Researcher: The target is a putative transcriptional regulator from Micrococcus: MYPTPLTSDVARAGRALAQVGVGALAAAAGLEKEQLRRFEKGLADLRVDERLRLEKALRKYGVGLVPEDEFGGTGVRRIFTAEKSRRLEALENEGGPAYEDDI

The starting nanobody, numbered sequentially: EVQLVESGGGLVQPGGSLRLSCAASGFDILETVSIGWVRRAPGKGEELVARILLLFGTTSYADSVKGRFTISADISKNTAYLQMNSLRVEDTAVYYCARVVWISGRRTYYGDYWGQGTLVTVSS

Co-folded model of the target and the binder:
Amino acid sequence: MYPTPLTSDVARAGRALAQVGVGALAAAAGLEKEQLRRFEKGLADLRVDERLRLEKALRKYGVGLVPEDEFGGTGVRRIFTAEKSRRLEALENEGGPAYEDDI
Amino acid sequence: EVQLVESGGGLVQPGGSLRLSCAASGFDILETVSIGWVRRAPGKGEELVARILLLFGTTSYADSVKGRFTISADISKNTAYLQMNSLRVEDTAVYYCARVVWISGRRTYYGDYWGQGTLVTVSS
């Protein structure tokens, strides 16, 4: 298995970063709500195809999986820059600015 | 099916430049895997010279090419590029485009799909 698998702790962190409920994310990934909840808690596993759908669902919410590389381990990161995220948040409701390193 | 097709190799004098292209099909280069350029020269092993994770714009380079080579991509063409400047005789190799993943147990990148390679010869 060569791709970095989406683990339960990284998935839970990804949903937190996406600011989306477990039900909405599960629906977007074609998963049952309780199935996703148990996976996030490490109480159940997901098949490879299910993990890929969850990764794609997180991407729809602007969160991408960062694979392990020579510099560090796997994680999640916002795909949109802080400026773009701030504009999207402002269109929906008032939010504070965030600063991010361009690099 | 996943395919990678390299082009742009050729004969060039030391100090010259070439741009290699890698047209990808069967997957979107914006996926969470990296695209890399690997070179093989006679009597030497494989060297990953450049890598890009396009989703975040993250790049890395081998020390042997840092400052001379630049990896980039055009998402609309699903194509990656390697701009090679200030070429040296020791850059002579077959250059492969590959979809690469990090293997932490071996502390190296592994290519799961490779192109057929394009020859770059740097000679007077």

Modeller: Every structure and every shift in binding here is a prediction, not a measurement.

Researcher: In the binder's CDR1, E31 grazes target R59, while T32 hydrogen-bonds to target E55 and rests against L65. Is binding enhanced by E to D at position 31 with T to S at position 32?

Modeller: Yes, predicted binding is enhanced, making this the incumbent, the design to beat. D31 forms a salt bridge with target R59, and S32 adds a hydrogen bond to the target's L65 backbone. Smaller side chains may let the loop settle closer, though neither change is isolated.

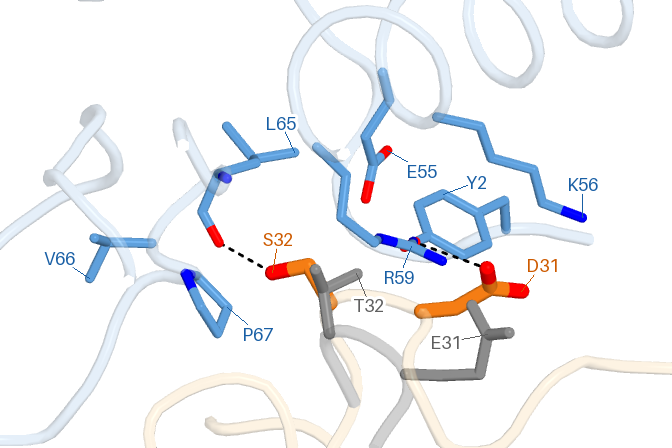
E to D at position 31 and T to S at position 32 near target E55, R59 and L65, with old side chains gray, new ones orange and target residues blue. Dashes in these pictures mark polar contacts in a single prediction; the text follows the consensus of the predictions, so the two can differ.

Researcher: In CDR2, L55 lies against target R59, G64 and I79. Evaluate L to Y at position 55: better, worse or equivalent?

Modeller: A far worse binder, as modelled, with no reliable pose. The larger ring probably overfills the space that leucine occupies.

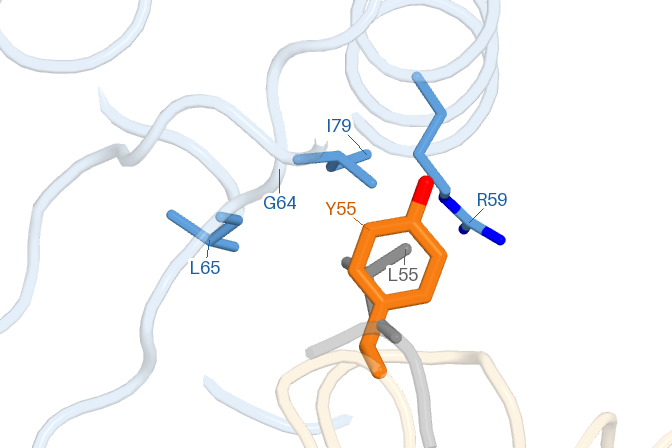
L to Y at position 55, near target R59, G64 and I79.

Researcher: In CDR3, R99 hydrogen-bonds to the backbone of target M1. If we introduce R to S at position 99, should we expect improvement?

Modeller: No, expect a steep decline. No dependable pose emerges, perhaps because serine cannot reach that backbone.

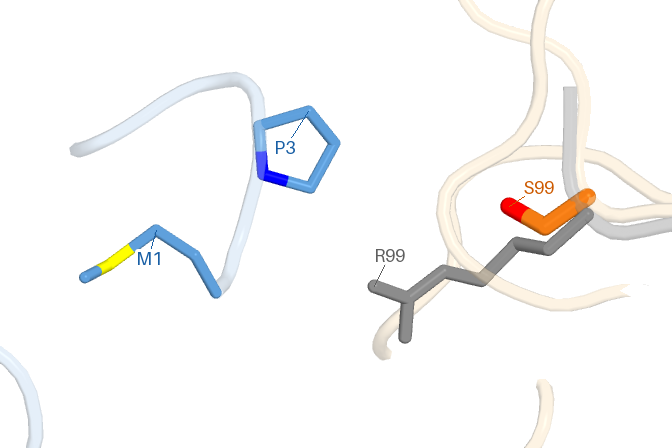
R to S at position 99, overlaid on the incumbent's pose near target M1 and P3.

Researcher: Binder L30 hydrogen-bonds through its backbone to target R59. Is binding enhanced by L to D at position 30?

Modeller: No, it is predicted to be essentially unaltered, so leucine stays. The bond survives, presumably because it needs no particular side chain. The pose shifts, however, and binder S32 loses its backbone bond to target E55.

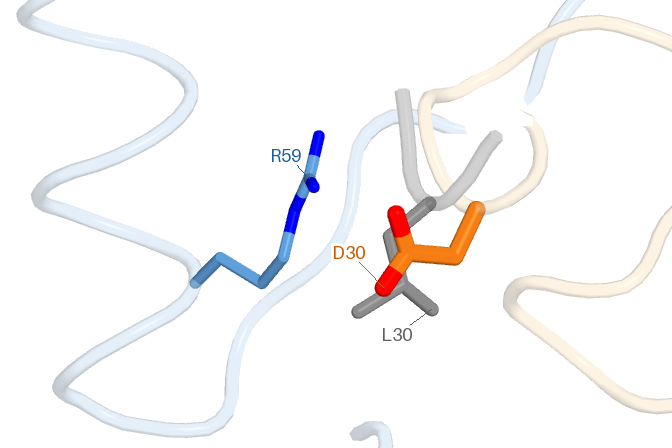
L to D at position 30, beside target R59.

Researcher: Binder S32 bonds to target E55 and L65, and binder R99 to target M1. How does S to I at position 32 with R to Y at position 99 rate?

Modeller: Far worse in the prediction, which cannot place the binder reliably. Isoleucine lacks serine's hydroxyl and tyrosine lacks arginine's flexible, charged tip, so either could be responsible.

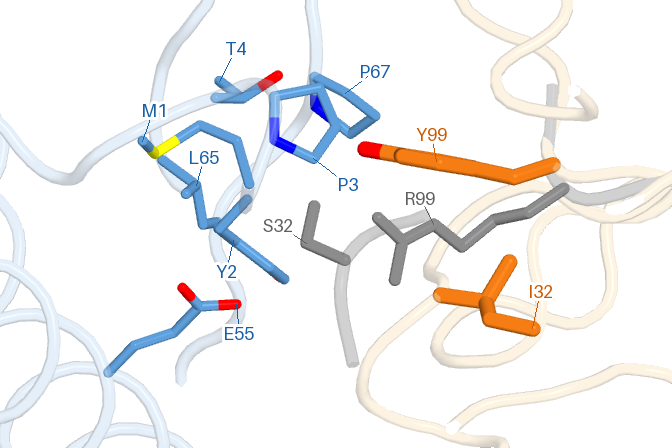
S to I at position 32 and R to Y at position 99, overlaid on the incumbent's pose near target M1, E55 and L65.

Researcher: W102 in CDR3 lies along target E68, D69 and E70, hydrogen-bonding to the D69 backbone. Should W to K at position 102 improve the binder?

Modeller: No, expect a large decline, with no trustworthy pose. Positive charge looks suited to this acidic loop, but apparently cannot replace the broad ring and its hydrogen bond.

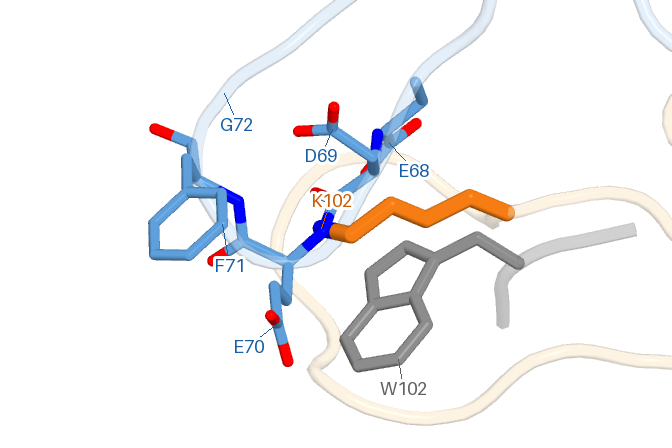
W to K at position 102, overlaid on the incumbent's pose near target E68, D69 and E70.

Researcher: Returning to binder L30 and its backbone bond to target R59, is binding enhanced by L to I at position 30?

Modeller: No, computed binding is essentially unaltered, and the incumbent stays. I30 only brushes R59, while binder D28 gains a salt bridge with target K56, which may compensate.

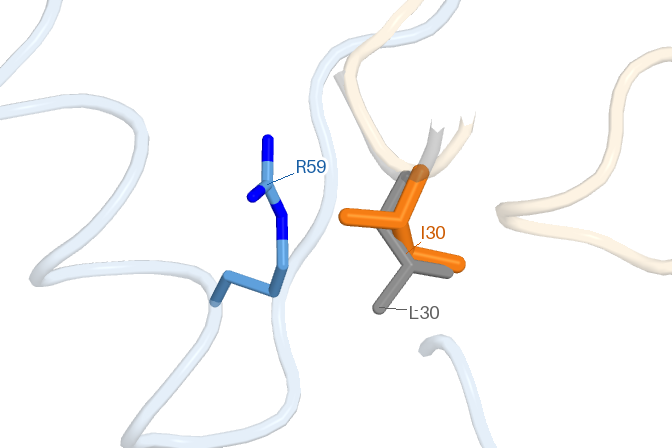
L to I at position 30, beside target R59.

Researcher: Binder L55 meets target R59, G64 and I79, and binder W102 covers the acidic loop. Evaluate L to M at position 55 with W to H at position 102.

Modeller: A much worse binder by prediction, lacking a credible pose. Histidine offers less surface and methionine is more flexible, but their effects cannot be separated.

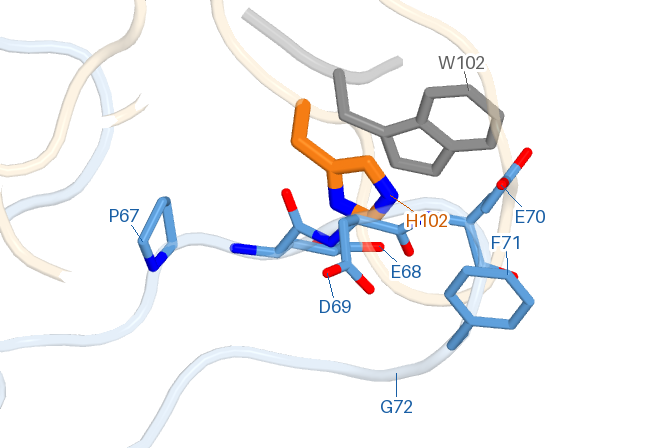
W to H at position 102, overlaid on the incumbent's pose near target E68, D69 and E70.

Researcher: S34 in CDR1 makes no consistent target contact. If we introduce S to Y at position 34, should we expect improvement?

Modeller: Yes, improvement is expected, and this candidate becomes the incumbent. Y34 sits against target P67 and D69 and hydrogen-bonds to D69, while binder R51 gains a salt bridge with target E70. The added reach plausibly helps engage this loop.

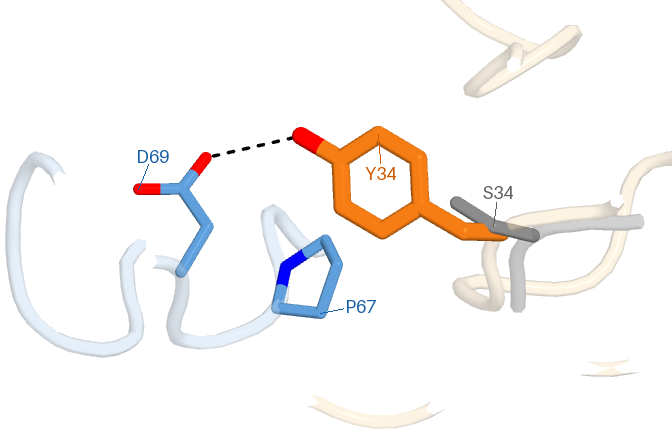
S to Y at position 34, near target P67 and D69.

Researcher: Binder D31 touches target Y2 and pairs with K56 and R59, though close to the like-charged E55. Binder L53 and V101 touch target P67 and P3, respectively. Is binding enhanced by D to Q at position 31, L to W at position 53 and V to K at position 101?

Modeller: No, it is essentially unaltered in the prediction, so none is kept. The pose shifts and Q31 loses the salt bridges, but W53 spans target L65 to P67 and K101 bonds to the target's Y2 backbone. Gains and losses may cancel.

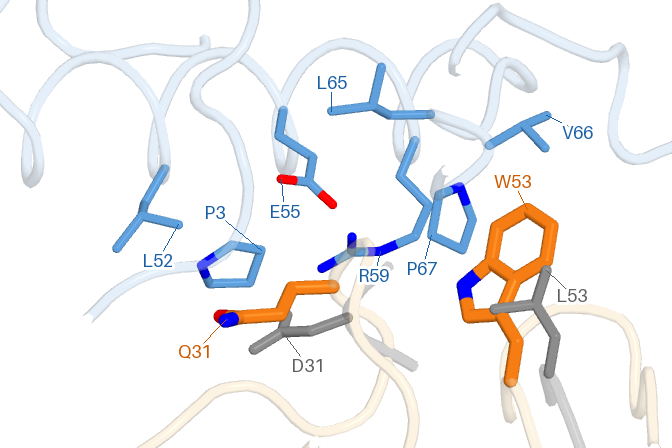
D to Q at position 31 and L to W at position 53, near target E55, R59, L65 and P67.

Researcher: Binder L30 now skims target R59, binder S104 skims target E68, and W102 covers the acidic loop. Better, worse or equivalent: L to F at position 30, W to R at position 102 and S to H at position 104?

Modeller: Far worse, as computed, with no convincing placement. Losing tryptophan is a likely cause, given the lysine result, though the other changes may contribute.

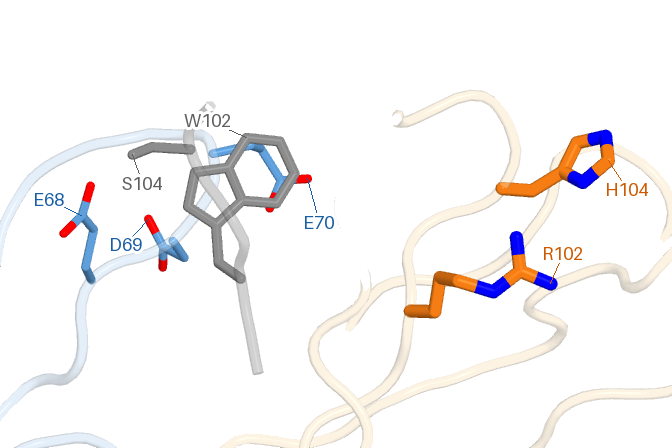
W to R at position 102 and S to H at position 104, overlaid on the incumbent's pose near target E68, D69 and E70.

Researcher: Binder Y34 contacts target P67 and D69, while binder L54 and I103 have no lasting target contact. Should we expect improvement from Y to N at position 34, L to A at position 54 and I to D at position 103?

Modeller: Yes, improvement is expected, and all three enter the incumbent. N34 only grazes target P67, and A54 and D103 make no stable contact, so the contacts do not explain the gain.

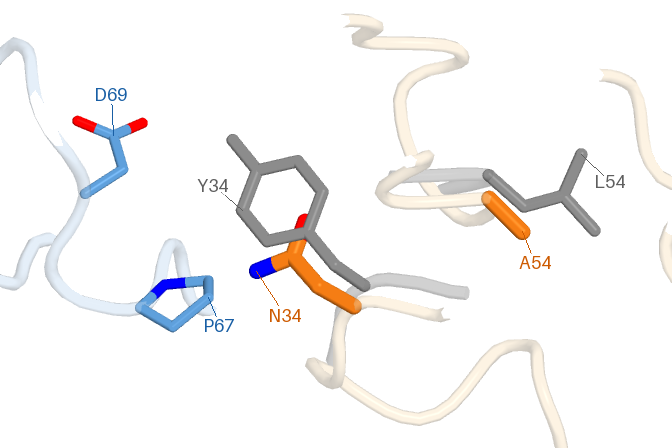
Y to N at position 34 and L to A at position 54, with target P67 and D69.

Researcher: Binder L30 has its backbone bond to target R59, and R51 in CDR2 pairs with target E70. Is binding enhanced by L to V at position 30 with R to E at position 51?

Modeller: No, predicted binding is greatly diminished, and the pose is unresolved. Position 30 tolerates other changes, so suspicion falls on placing a negative charge beside target E70.

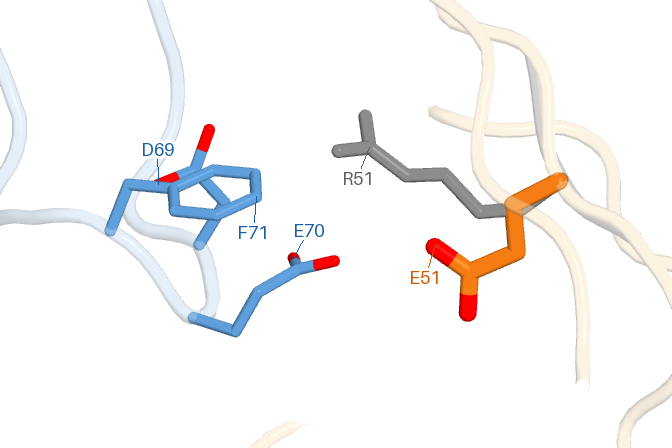
R to E at position 51, overlaid on the incumbent's pose near target D69 and E70.

Researcher: Binder V33 rests on target Y2 and P3, binder W102 covers the acidic loop, and binder Y113 brushes target M1. Evaluate V to M at position 33, W to N at position 102 and Y to I at position 113.

Modeller: A worse binder, as modelled. M33 keeps both contacts and I113 has none, while N102 loses target E70 and the D69 backbone bond. Other binder contacts with target M1 and Y2 also disappear, so the cost may be shared.

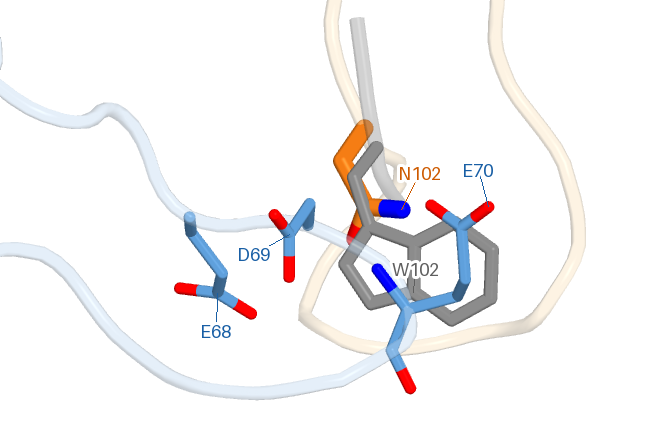
W to N at position 102, near target E68, D69 and E70.

Researcher: Y109 in CDR3 leans on target E70 and hydrogen-bonds to it. Should Y to F at position 109 improve the binder?

Modeller: No, expect no meaningful change, so tyrosine stays. The bond goes with the hydroxyl, but binder R51 gains a salt bridge with target D69, possibly offsetting the loss.

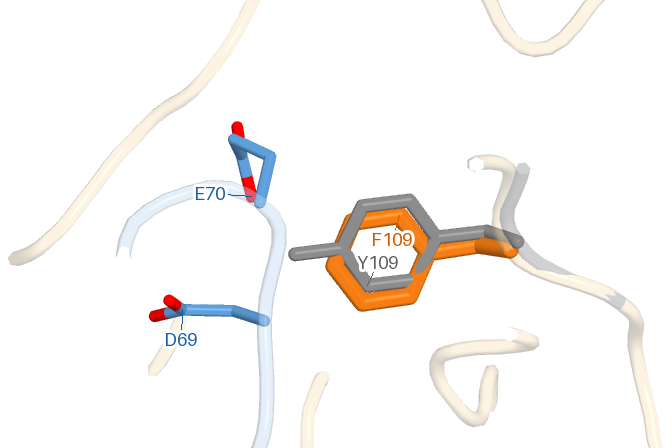
Y to F at position 109, near target D69 and E70.

Researcher: Binder W102 and Y109 both engage the acidic loop, sharing target E70. Is binding enhanced by W to K at position 102 with Y to V at position 109?

Modeller: No, it is predicted to be sharply diminished. K102 forms a salt bridge with target E68, but V109 loses contact, and binder S32 loses bonds to target Y2 and E55. Charge pairing seems a poor substitute for aromatic surface here.

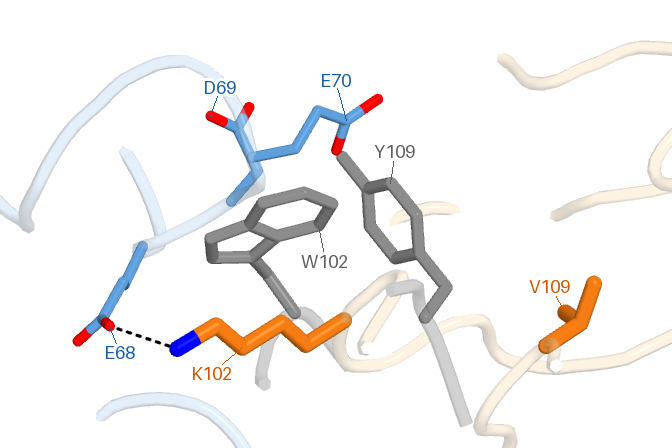
W to K at position 102 and Y to V at position 109, near target E68, D69 and E70.

Researcher: Binder D31 pairs with target K56 and R59, and binder R51 with target E70. F56 in CDR2 nestles against target G64, V66, R77 and I79. How do D to Q at position 31, R to L at position 51 and F to R at position 56 rate together?

Modeller: Far worse by prediction, with no settled pose. Lost salt bridges could matter, as could putting arginine on a largely nonpolar patch beside target R77.

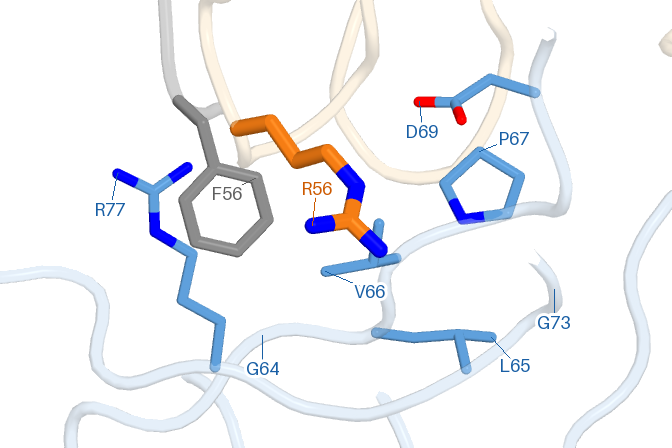
F to R at position 56, overlaid on the incumbent's pose near target G64, V66 and R77.

Researcher: Which candidate is best overall?

Modeller: The incumbent carrying D31, S32, N34, A54 and D103. It is predicted to bind far better than the start, with moderate confidence in its interface: EVQLVESGGGLVQPGGSLRLSCAASGFDILDSVNIGWVRRAPGKGEELVARILALFGTTSYADSVKGRFTISADISKNTAYLQMNSLRVEDTAVYYCARVVWDSGRRTYYGDYWGQGTLVTVSS

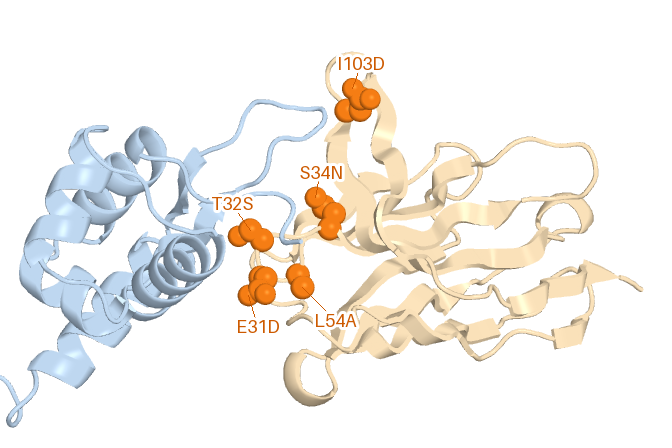
The final complex, with the target pale blue, the binder pale orange and side chains that differ from the start as orange spheres.

Researcher: What does this target want from a binder?

Modeller: At the target's acidic loop, E68 to E70, the predictions favor tryptophan at binder position 102 and, less directly, a positive charge at 51. The target patch around G64 and I79 suits leucine at 55 and probably phenylalanine at 56. Near the target helix bearing E55, K56 and R59, they favor a short acid at 31 together with a small hydroxyl side chain at 32. Arginine at 99 reaches the target's N-terminus.

Binder positions 30 and 109 tolerate some variation, and N34, A54 and D103 are favored as a group for unclear reasons. The predictions argue against tyrosine at 55, serine at 99, probably an acid at 51, and trading the tryptophan at 102 for a positive charge merely because the target loop is acidic.